# Fitting a minibinder to a LOG family protein

The binding site on this LOG family protein from *Ignisphaera aggregans* poses a mixed chemical problem. Leucine, isoleucine and methionine side chains lie among hydroxyl groups, a histidine and several charges. A binder has to cover the greasy surface without stranding the polar groups, which lose their hydrogen bonds to water as they are buried.

Target sequence: MYYVSIAAYSGHVGENHREAVTRLLDRLRFLCNDIAIVVGGYEGLMKHVVDVALSMGLKVIIIPPIEWEDREFPKQAIVVKTGTTFTVRSIFIVHTSDALIAVGGGSGSLHEILAAYSEGKPVYVLVGTGLPTDMLEKLPDRIDYRIVSSIKKYYDPEELVRDLCVGLLKSKKN

Starting 72-residue minibinder: MSITVQELIFMLRLLIQHFIKTPGGVEFAVEFIKYTLKENPEMVDDYKNDPEVKRVLKAMEEKTGVDFSKLF

Structure prediction before any mutation:
Amino acid sequence: MYYVSIAAYSGHVGENHREAVTRLLDRLRFLCNDIAIVVGGYEGLMKHVVDVALSMGLKVIIIPPIEWEDREFPKQAIVVKTGTTFTVRSIFIVHTSDALIAVGGGSGSLHEILAAYSEGKPVYVLVGTGLPTDMLEKLPDRIDYRIVSSIKKYYDPEELVRDLCVGLLKSKKN
Amino acid sequence: MSITVQELIFMLRLLIQHFIKTPGGVEFAVEFIKYTLKENPEMVDDYKNDPEVKRVLKAMEEKTGVDFSKLF
């Protein structure tokens, strides 16, 4: 089982952006095997990710911050209640993950991207979203050569997923 | 949701550790700080007056020659 976290905006996005994320999830289901999706909440674009992933039969794990633990979540999702605030909760998301996809977001997504890179987790970022995560285009893919990881930027959701799924196979050799 | 002082410190420390010396790293740090201040105007005094934020910004300046405290 590979754990793929998806960092997403907690607010609303345009229909073209939502459709790009739907296409990303469809390609992920088709091109990767034996994956679970990890998401930090159930609002805005995060809600779209969860709903689409569940509709496609993907396993979904939600790790909300304590501020959101009393919200309603889909019965098909596995909800992990850490009792921790946003920052500490995000450390659990990153550490559990084999890879992180950022599909466009704000400060929470930026936090998880940088933390995932710091833990040596591969990071794949959808850019051209008009959201703050687009600022990652200012950085090269390989930042600190002492860490065997990257922050790769993609305009095309399918190219992102192809690289991710290949990368997962290379990272787990048993 | 507002970015806390602790969250800002955490992010700035990651910038120092991994990103600040890379091509585009200073430009990324400037844009990140401007974004944080713009989205959290009620927190600006808390950020700039925090002793740990001041220490981290000083460390960033020592590595880059750029005074990031001027963004505040």

All structures and effects here come from comparing computed models of the interface, not from measurement. Each variant is judged against its parent, the best design up to that point. Substitutions arrive in pairs, so the role of either one can only be inferred.

## The target's central helix and its flanks

The first variant combines E27T and F32L in the binder's second helix. Glu27 only grazes target Lys138, while Phe32 rests on target Leu110. Under these substitutions, predicted binding is essentially unaffected, and the starting design remains the parent. Thr27 stays at the fringe of Lys138, and Leu32 keeps Leu110 while reaching target Met135. An aliphatic side chain apparently covers this spot about as well as a ring.

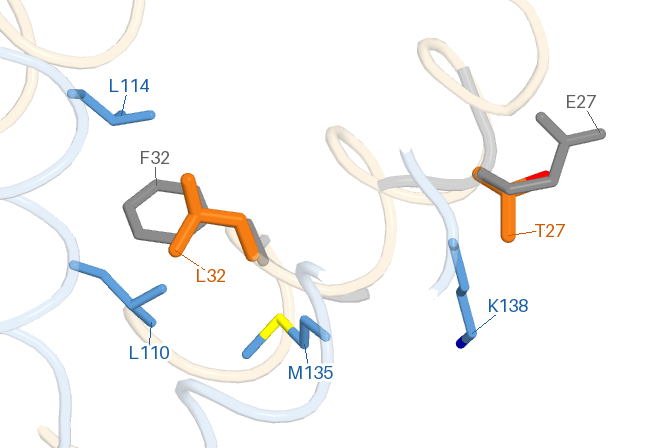
F32L and E27T near target Leu110, Leu114, Met135 and Lys138, with old side chains in gray, new ones in orange and target residues in blue. Only one of the repeated predictions is pictured each time, with dashes for its possible hydrogen bonds; the discussion ignores those that don't recur across predictions.

Q6E and M11S both fall in the binder's first helix. Gln6 has no lasting partner, whereas Met11 lies across target Leu110, His111 and Leu114. The variant's predicted affinity increases, and it becomes the parent. Glu6 also lacks a steady contact, but Ser11 hydrogen-bonds to His111, and binder Leu15 settles onto Leu114. A small hydroxyl plausibly satisfies the imidazole while leaving the nonpolar packing to a neighbor.

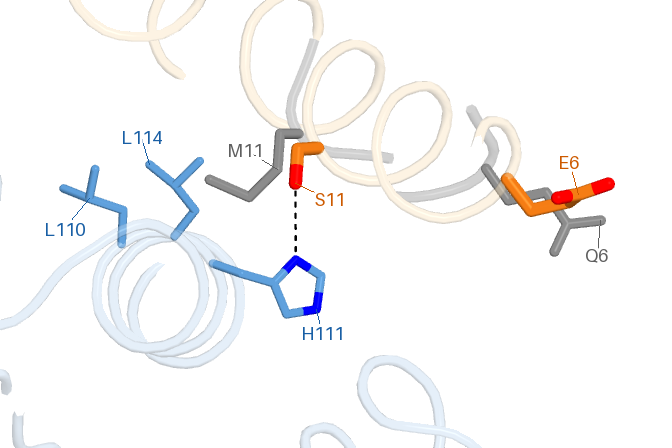
M11S and Q6E, shown with target Leu110, His111 and Leu114.

H18Y and F19N alter the end of that helix. Binder His18 touches target Ser118 and Ile147 and hydrogen-bonds to Asp144; binder Phe19 sits among target Leu114, Tyr117, Leu139, Ile143 and Ile151. Introducing the pair sharply lowers predicted affinity, so the parent stays. The variant cannot be placed reliably on the target, leaving its contacts unknown. Asparagine is probably too small and polar for the hydrophobic pocket, and tyrosine may not reproduce histidine's bond.

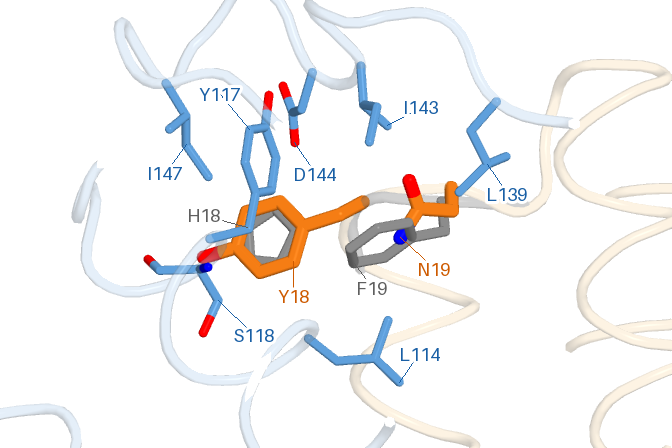
H18Y and F19N laid onto the parent's pose, among target Leu114, Tyr117, Ser118, Leu139 and Asp144.

The next variant carries L15M and E31D. Binder Leu15 leans on target Leu114, and binder Glu31 contacts target Met135 and forms a salt bridge with Lys138. Predicted affinity is compromised, and neither substitution is kept. Asp31 preserves the salt bridge, but Met15 hardly reaches Leu114. Binder Leu14 and His18 also lose touch with target Ala115 and Ser118, respectively, suggesting that the first helix sits less snugly.

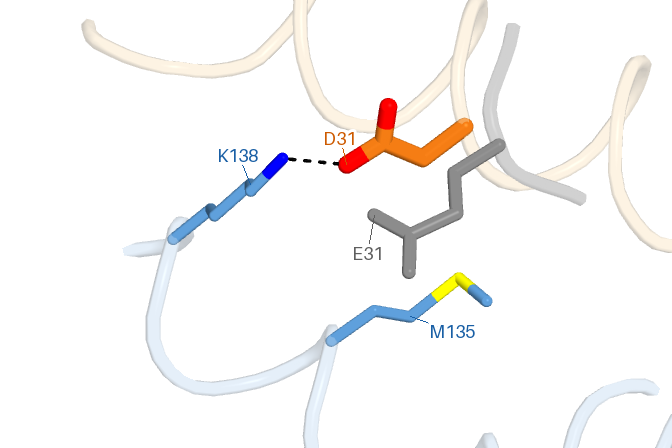
E31D beside target Met135 and Lys138.

F19H and Y35P involve both binding helices. Phe19 occupies the pocket around target Leu114 and Ile143, and Tyr35 covers target Gly106, Ser107 and Pro132. Under this pair, modelled affinity moves steeply downward, and the parent is retained. No trustworthy pose emerges, but either substitution could be responsible. Histidine brings polar atoms into a greasy pocket, and proline lacks the backbone NH that a helix uses for hydrogen bonding.

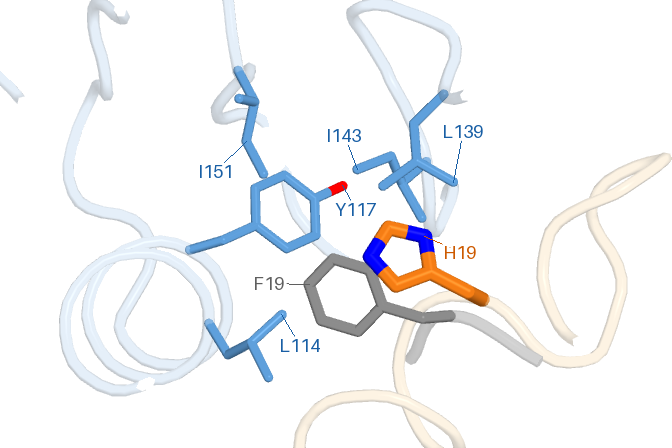
F19H laid onto the parent's pose, with target Leu114, Tyr117, Leu139, Ile143 and Ile151.

L14Y replaces a binder leucine lying against target Leu114 and Ala115. Its companion, P23N, replaces a proline at the start of the second helix that skims target Lys138, Leu139 and Pro140. In this variant, the predicted interaction is greatly weakened, and the pair is dropped. The pose is too uncertain to show why. Tyrosine may be too bulky to fit against the target helix, or losing proline may disturb the turn between the binder's helices.

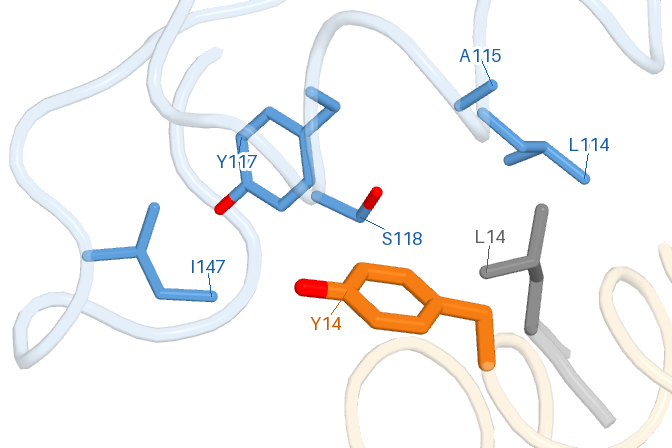
L14Y with target Leu114, Ala115, Tyr117, Ser118 and Ile147.

## Target Thr87 and the edges of the site

E7T is paired with K21N. In the binder's first helix, Glu7 touches and hydrogen-bonds to target Thr87, while Lys21, in a loop, has no stable contact. Under these substitutions, predicted binding is better, and both pass into the new parent. Thr7 keeps the bond to Thr87 and adds packing against target Phe86 and His111, and binder Met1 gains target Glu67. Asn21 remains unengaged. The likelier contributor is threonine, which offers a hydroxyl and a methyl group with no charge to bury.

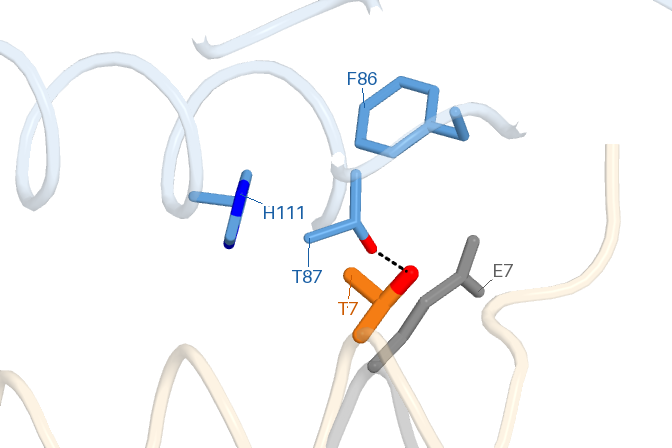
E7T among target Phe86, Thr87 and His111.

I3V and H18Q lie at opposite ends of the interface. Ile3, in the binder's N-terminal loop, touches target Ser107. His18 fits against target Ser118, Asp144 and Ile147, hydrogen-bonding to the aspartate. The variant's computed affinity decreases markedly, so the parent stands. Val3 scarcely meets Ser107, Gln18 retains only Ser118, and binder Gln17 loses its backbone hydrogen bond to target Arg146. Glutamine seems unable to match the ring's shape and bonding geometry, although the shorter valine may share the blame.

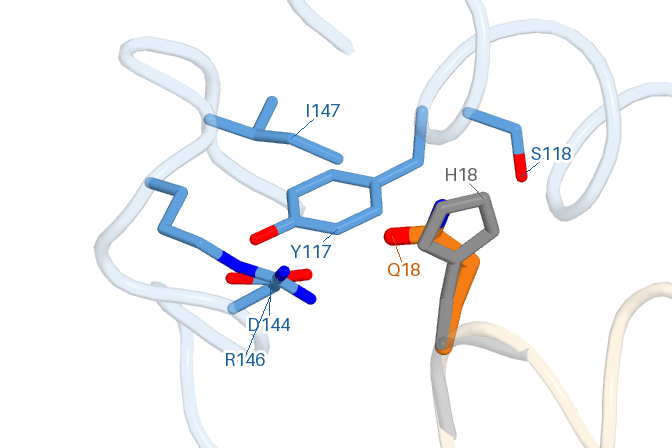
H18Q with target Tyr117, Ser118, Asp144, Arg146 and Ile147.

E6Q restores the binder's original glutamine, together with Y35I. Glu6 brushes target Thr85 and Thr87, and Tyr35 lies over target Gly106, Ser107 and Pro132. Introducing them keeps predicted affinity about level, and the parent is unchanged. Gln6 finds no steady partner, while Ile35 holds Ser107 and Pro132 and binder Glu39 takes over Gly106. Nonpolar bulk may matter more at position 35 than the phenol itself.

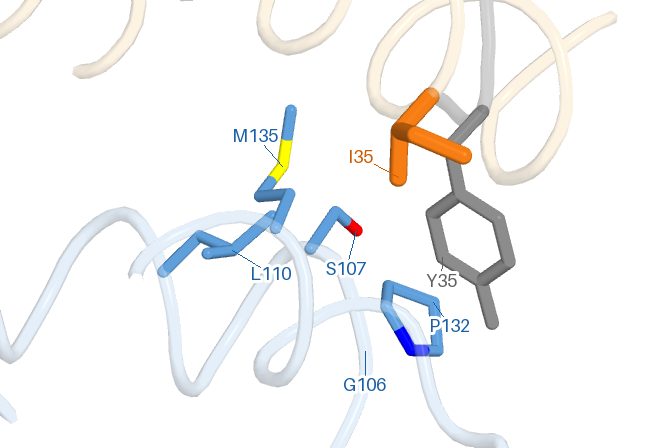
Y35I with target Gly106, Ser107, Leu110, Pro132 and Met135.

M1F and F28T come next. Binder Met1 nestles against target Pro65, Glu67, Trp68 and Phe86, and binder Phe28, in the second helix, spans target Leu114, Met135, Leu136 and Leu139. Expected affinity is severely compromised, and the variant is set aside. Phe1 keeps only Trp68 and Phe86, and Thr28 only Leu139. Threonine probably leaves much of the hydrophobic patch uncovered, and a new hydrogen bond from binder His18 to target Ser118 does not offset the losses.

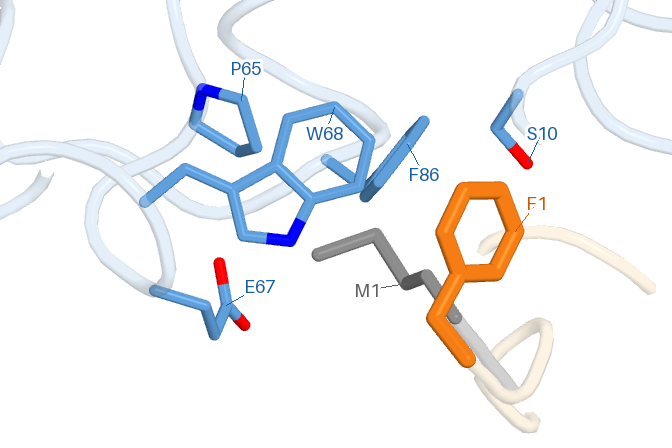
M1F near target Pro65, Glu67, Trp68 and Phe86.

F10M changes a first-helix residue that contacts target Thr87, Ile91 and His111, while L37A changes a second-helix residue with no persistent target contact. Under the pair, predicted affinity moves upward, making this variant the parent. Met10 touches only Thr87, and binder Met1 loses target Phe86. However, binder Glu6 now hydrogen-bonds to target Thr85 and meets Thr87, and binder Phe28 reaches target Leu110. The substituted residues' own contacts do not explain the gain; removing bulk may let the helices settle differently.

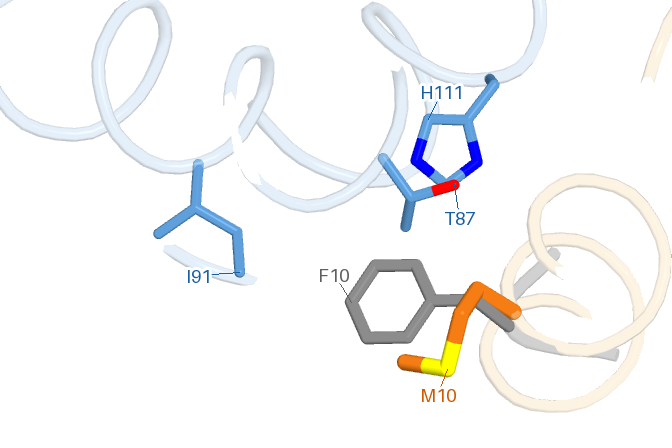
F10M beside target Thr87, Ile91 and His111.

## From target Ser107 and His111 across to Met135

S11Q and Y35K replace the binder serine that hydrogen-bonds to target His111 and the tyrosine covering target Gly106, Ser107 and Pro132. In this variant, the modelled interaction is much weakened, and the parent is kept. Gln11 touches His111 without the hydrogen bond, Lys35 retains only Pro132, and binder Glu6 lets go of target Thr85 and Thr87. Glutamine may be too long to bond from this position, and lysine's charge may suit the surface poorly.

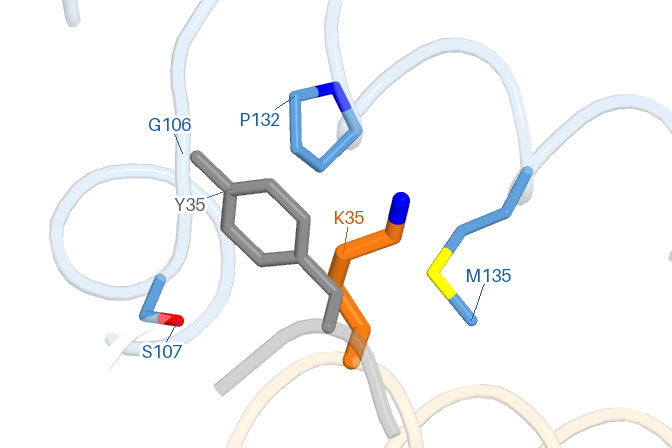
Y35K with target Gly106, Ser107, Pro132 and Met135.

Another variant joins M1S with S11P. In this parent, Met1 rests on target Trp68 and Ser11 bonds to target His111. Under these substitutions, predicted binding is far worse, and neither is carried forward. Ser1 merely grazes target Glu67, and Pro11 meets His111 with no hydrogen bond. Binder Ile3 and Glu6 lose their contacts too. Proline plausibly distorts the first helix, while serine removes nonpolar surface from the binder's tip.

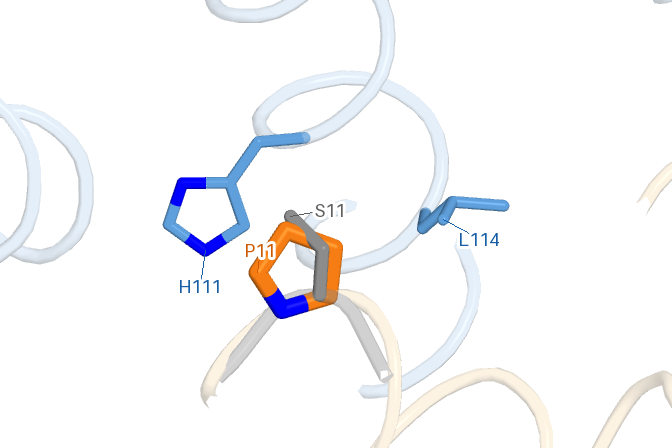
S11P beside target His111 and Leu114.

I3F and G24A each enlarge a binder residue. Ile3 contacts target Ser107, and Gly24, early in the second helix, is just within reach of target Lys138 and Leu139. The variant's predicted affinity increases, and it takes over as parent. Phe3 extends across target Ser107, Gly108 and His111, while Ala24 remains peripheral. Binder His18 also gains packing against target Tyr117 and a hydrogen bond to Ser118. The ring likely suits the shallow surface around the glycine, and alanine may help by stabilizing its helix.

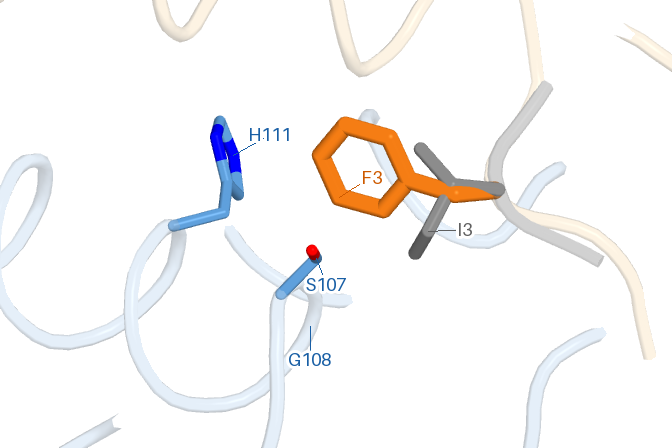
I3F with target Ser107, Gly108 and His111.

T4S and F68Y affect binder loop residues, neither of which contacts the target consistently. Introducing them leaves computed affinity about where it was, and the parent stays. Ser4 lightly brushes target Thr87, and Tyr68 makes no steady contact. These conservative substitutions probably lie too far from the main packing to matter.

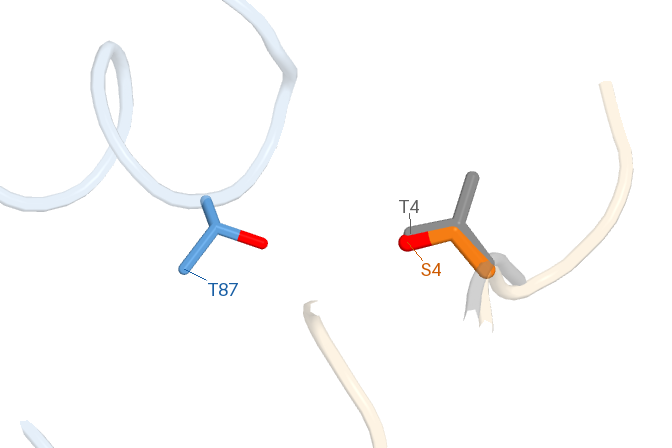
T4S near target Thr87.

Y35L is combined with N40H. Binder Tyr35 now covers target Gly106, Ser107, Pro132 and Met135, while Asn40, in the following loop, has no regular partner. Predicted affinity is essentially unaltered, so the pair is not adopted. Leu35 keeps all but Gly106, which binder Glu39 picks up. His40 and Glu39 hydrogen-bond to Ser107, but binder Thr36 loses its own bond there, and binder Phe3 slips off target Gly108. The gains and losses appear to cancel.

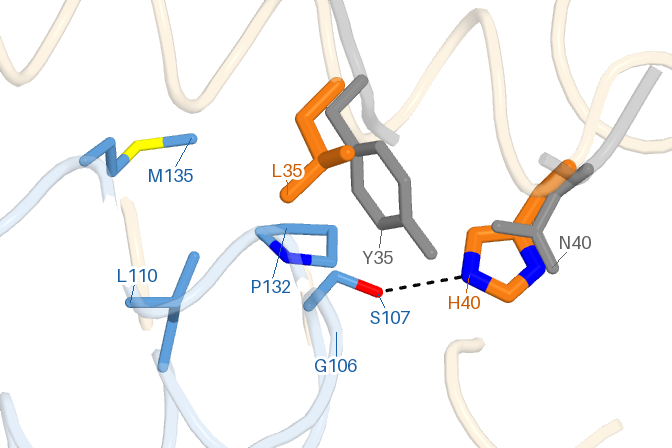
Y35L and N40H with target Gly106, Ser107, Leu110, Pro132 and Met135.

F28Y and E31D sit about a turn apart in the binder's second helix. Phe28 is surrounded by target Leu110, Leu114, Met135, Leu136 and Leu139, and Glu31 touches Met135. Under this pair, predicted affinity moves sharply downward, and the parent is retained. Tyr28 loses Leu110 and Leu114, while binder His18 and Phe19 lose target Tyr117 and Ile151, respectively. Asp31 forms a salt bridge with target Lys138. A hydroxyl is probably costly among so many nonpolar side chains, though E31D also appears in an earlier weakened variant and may contribute.

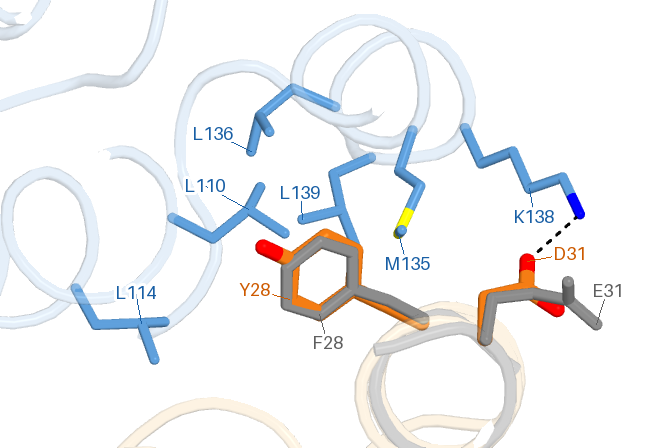
F28Y and E31D with target Leu110, Leu114, Met135, Leu136, Lys138 and Leu139.

## The interface as a whole

The best design overall is the I3F and G24A variant, which inherits Q6E, M11S, E7T, K21N, F10M and L37A. It is predicted to bind far better than the starting design, and its interface is modelled with confidence.

Final sequence: MSFTVETLIMSLRLLIQHFINTPAGVEFAVEFIKYTAKENPEMVDDYKNDPEVKRVLKAMEEKTGVDFSKLF

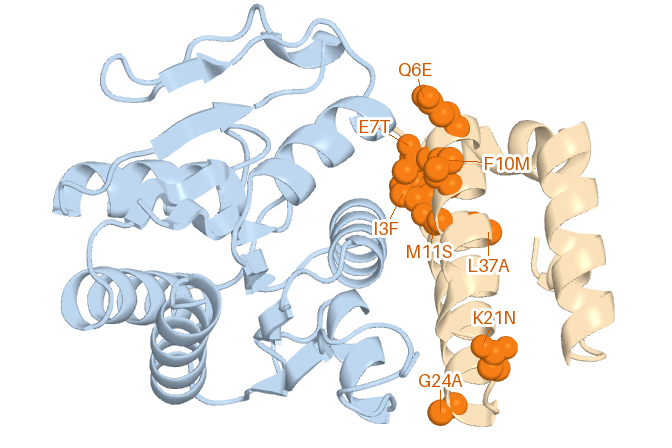
The final complex, with the target in pale blue, the binder in pale orange and side chains that differ from the start as orange spheres.

The predictions favor a hydrophobic core built on binder Phe19 and Phe28, supported by Leu14 and Leu15, all converging on target Leu114. Around it they favor compact polar side chains that meet specific partners: binder His18 for target Asp144 and Ser118, Ser11 for target His111, and Thr7 for target Thr87.

Toward the edges, the favored binder has methionine at positions 1 and 10, and an aromatic ring at position 3 over target Ser107 and Gly108. Binder position 32 appears to accept phenylalanine or leucine, and position 35 tyrosine, isoleucine or leucine.

Although no substitution is tested alone, the predictions argue against polar groups at binder positions 19 and 28, a bulky ring at 14, replacement of His18, a long side chain at 11, and proline within either binding helix. Lysine at 35, methionine at 15 and aspartate at 31 are also suspect. In these models, the target is best matched by nonpolar side chains over its leucine-rich center and well-placed hydrogen bonds around it.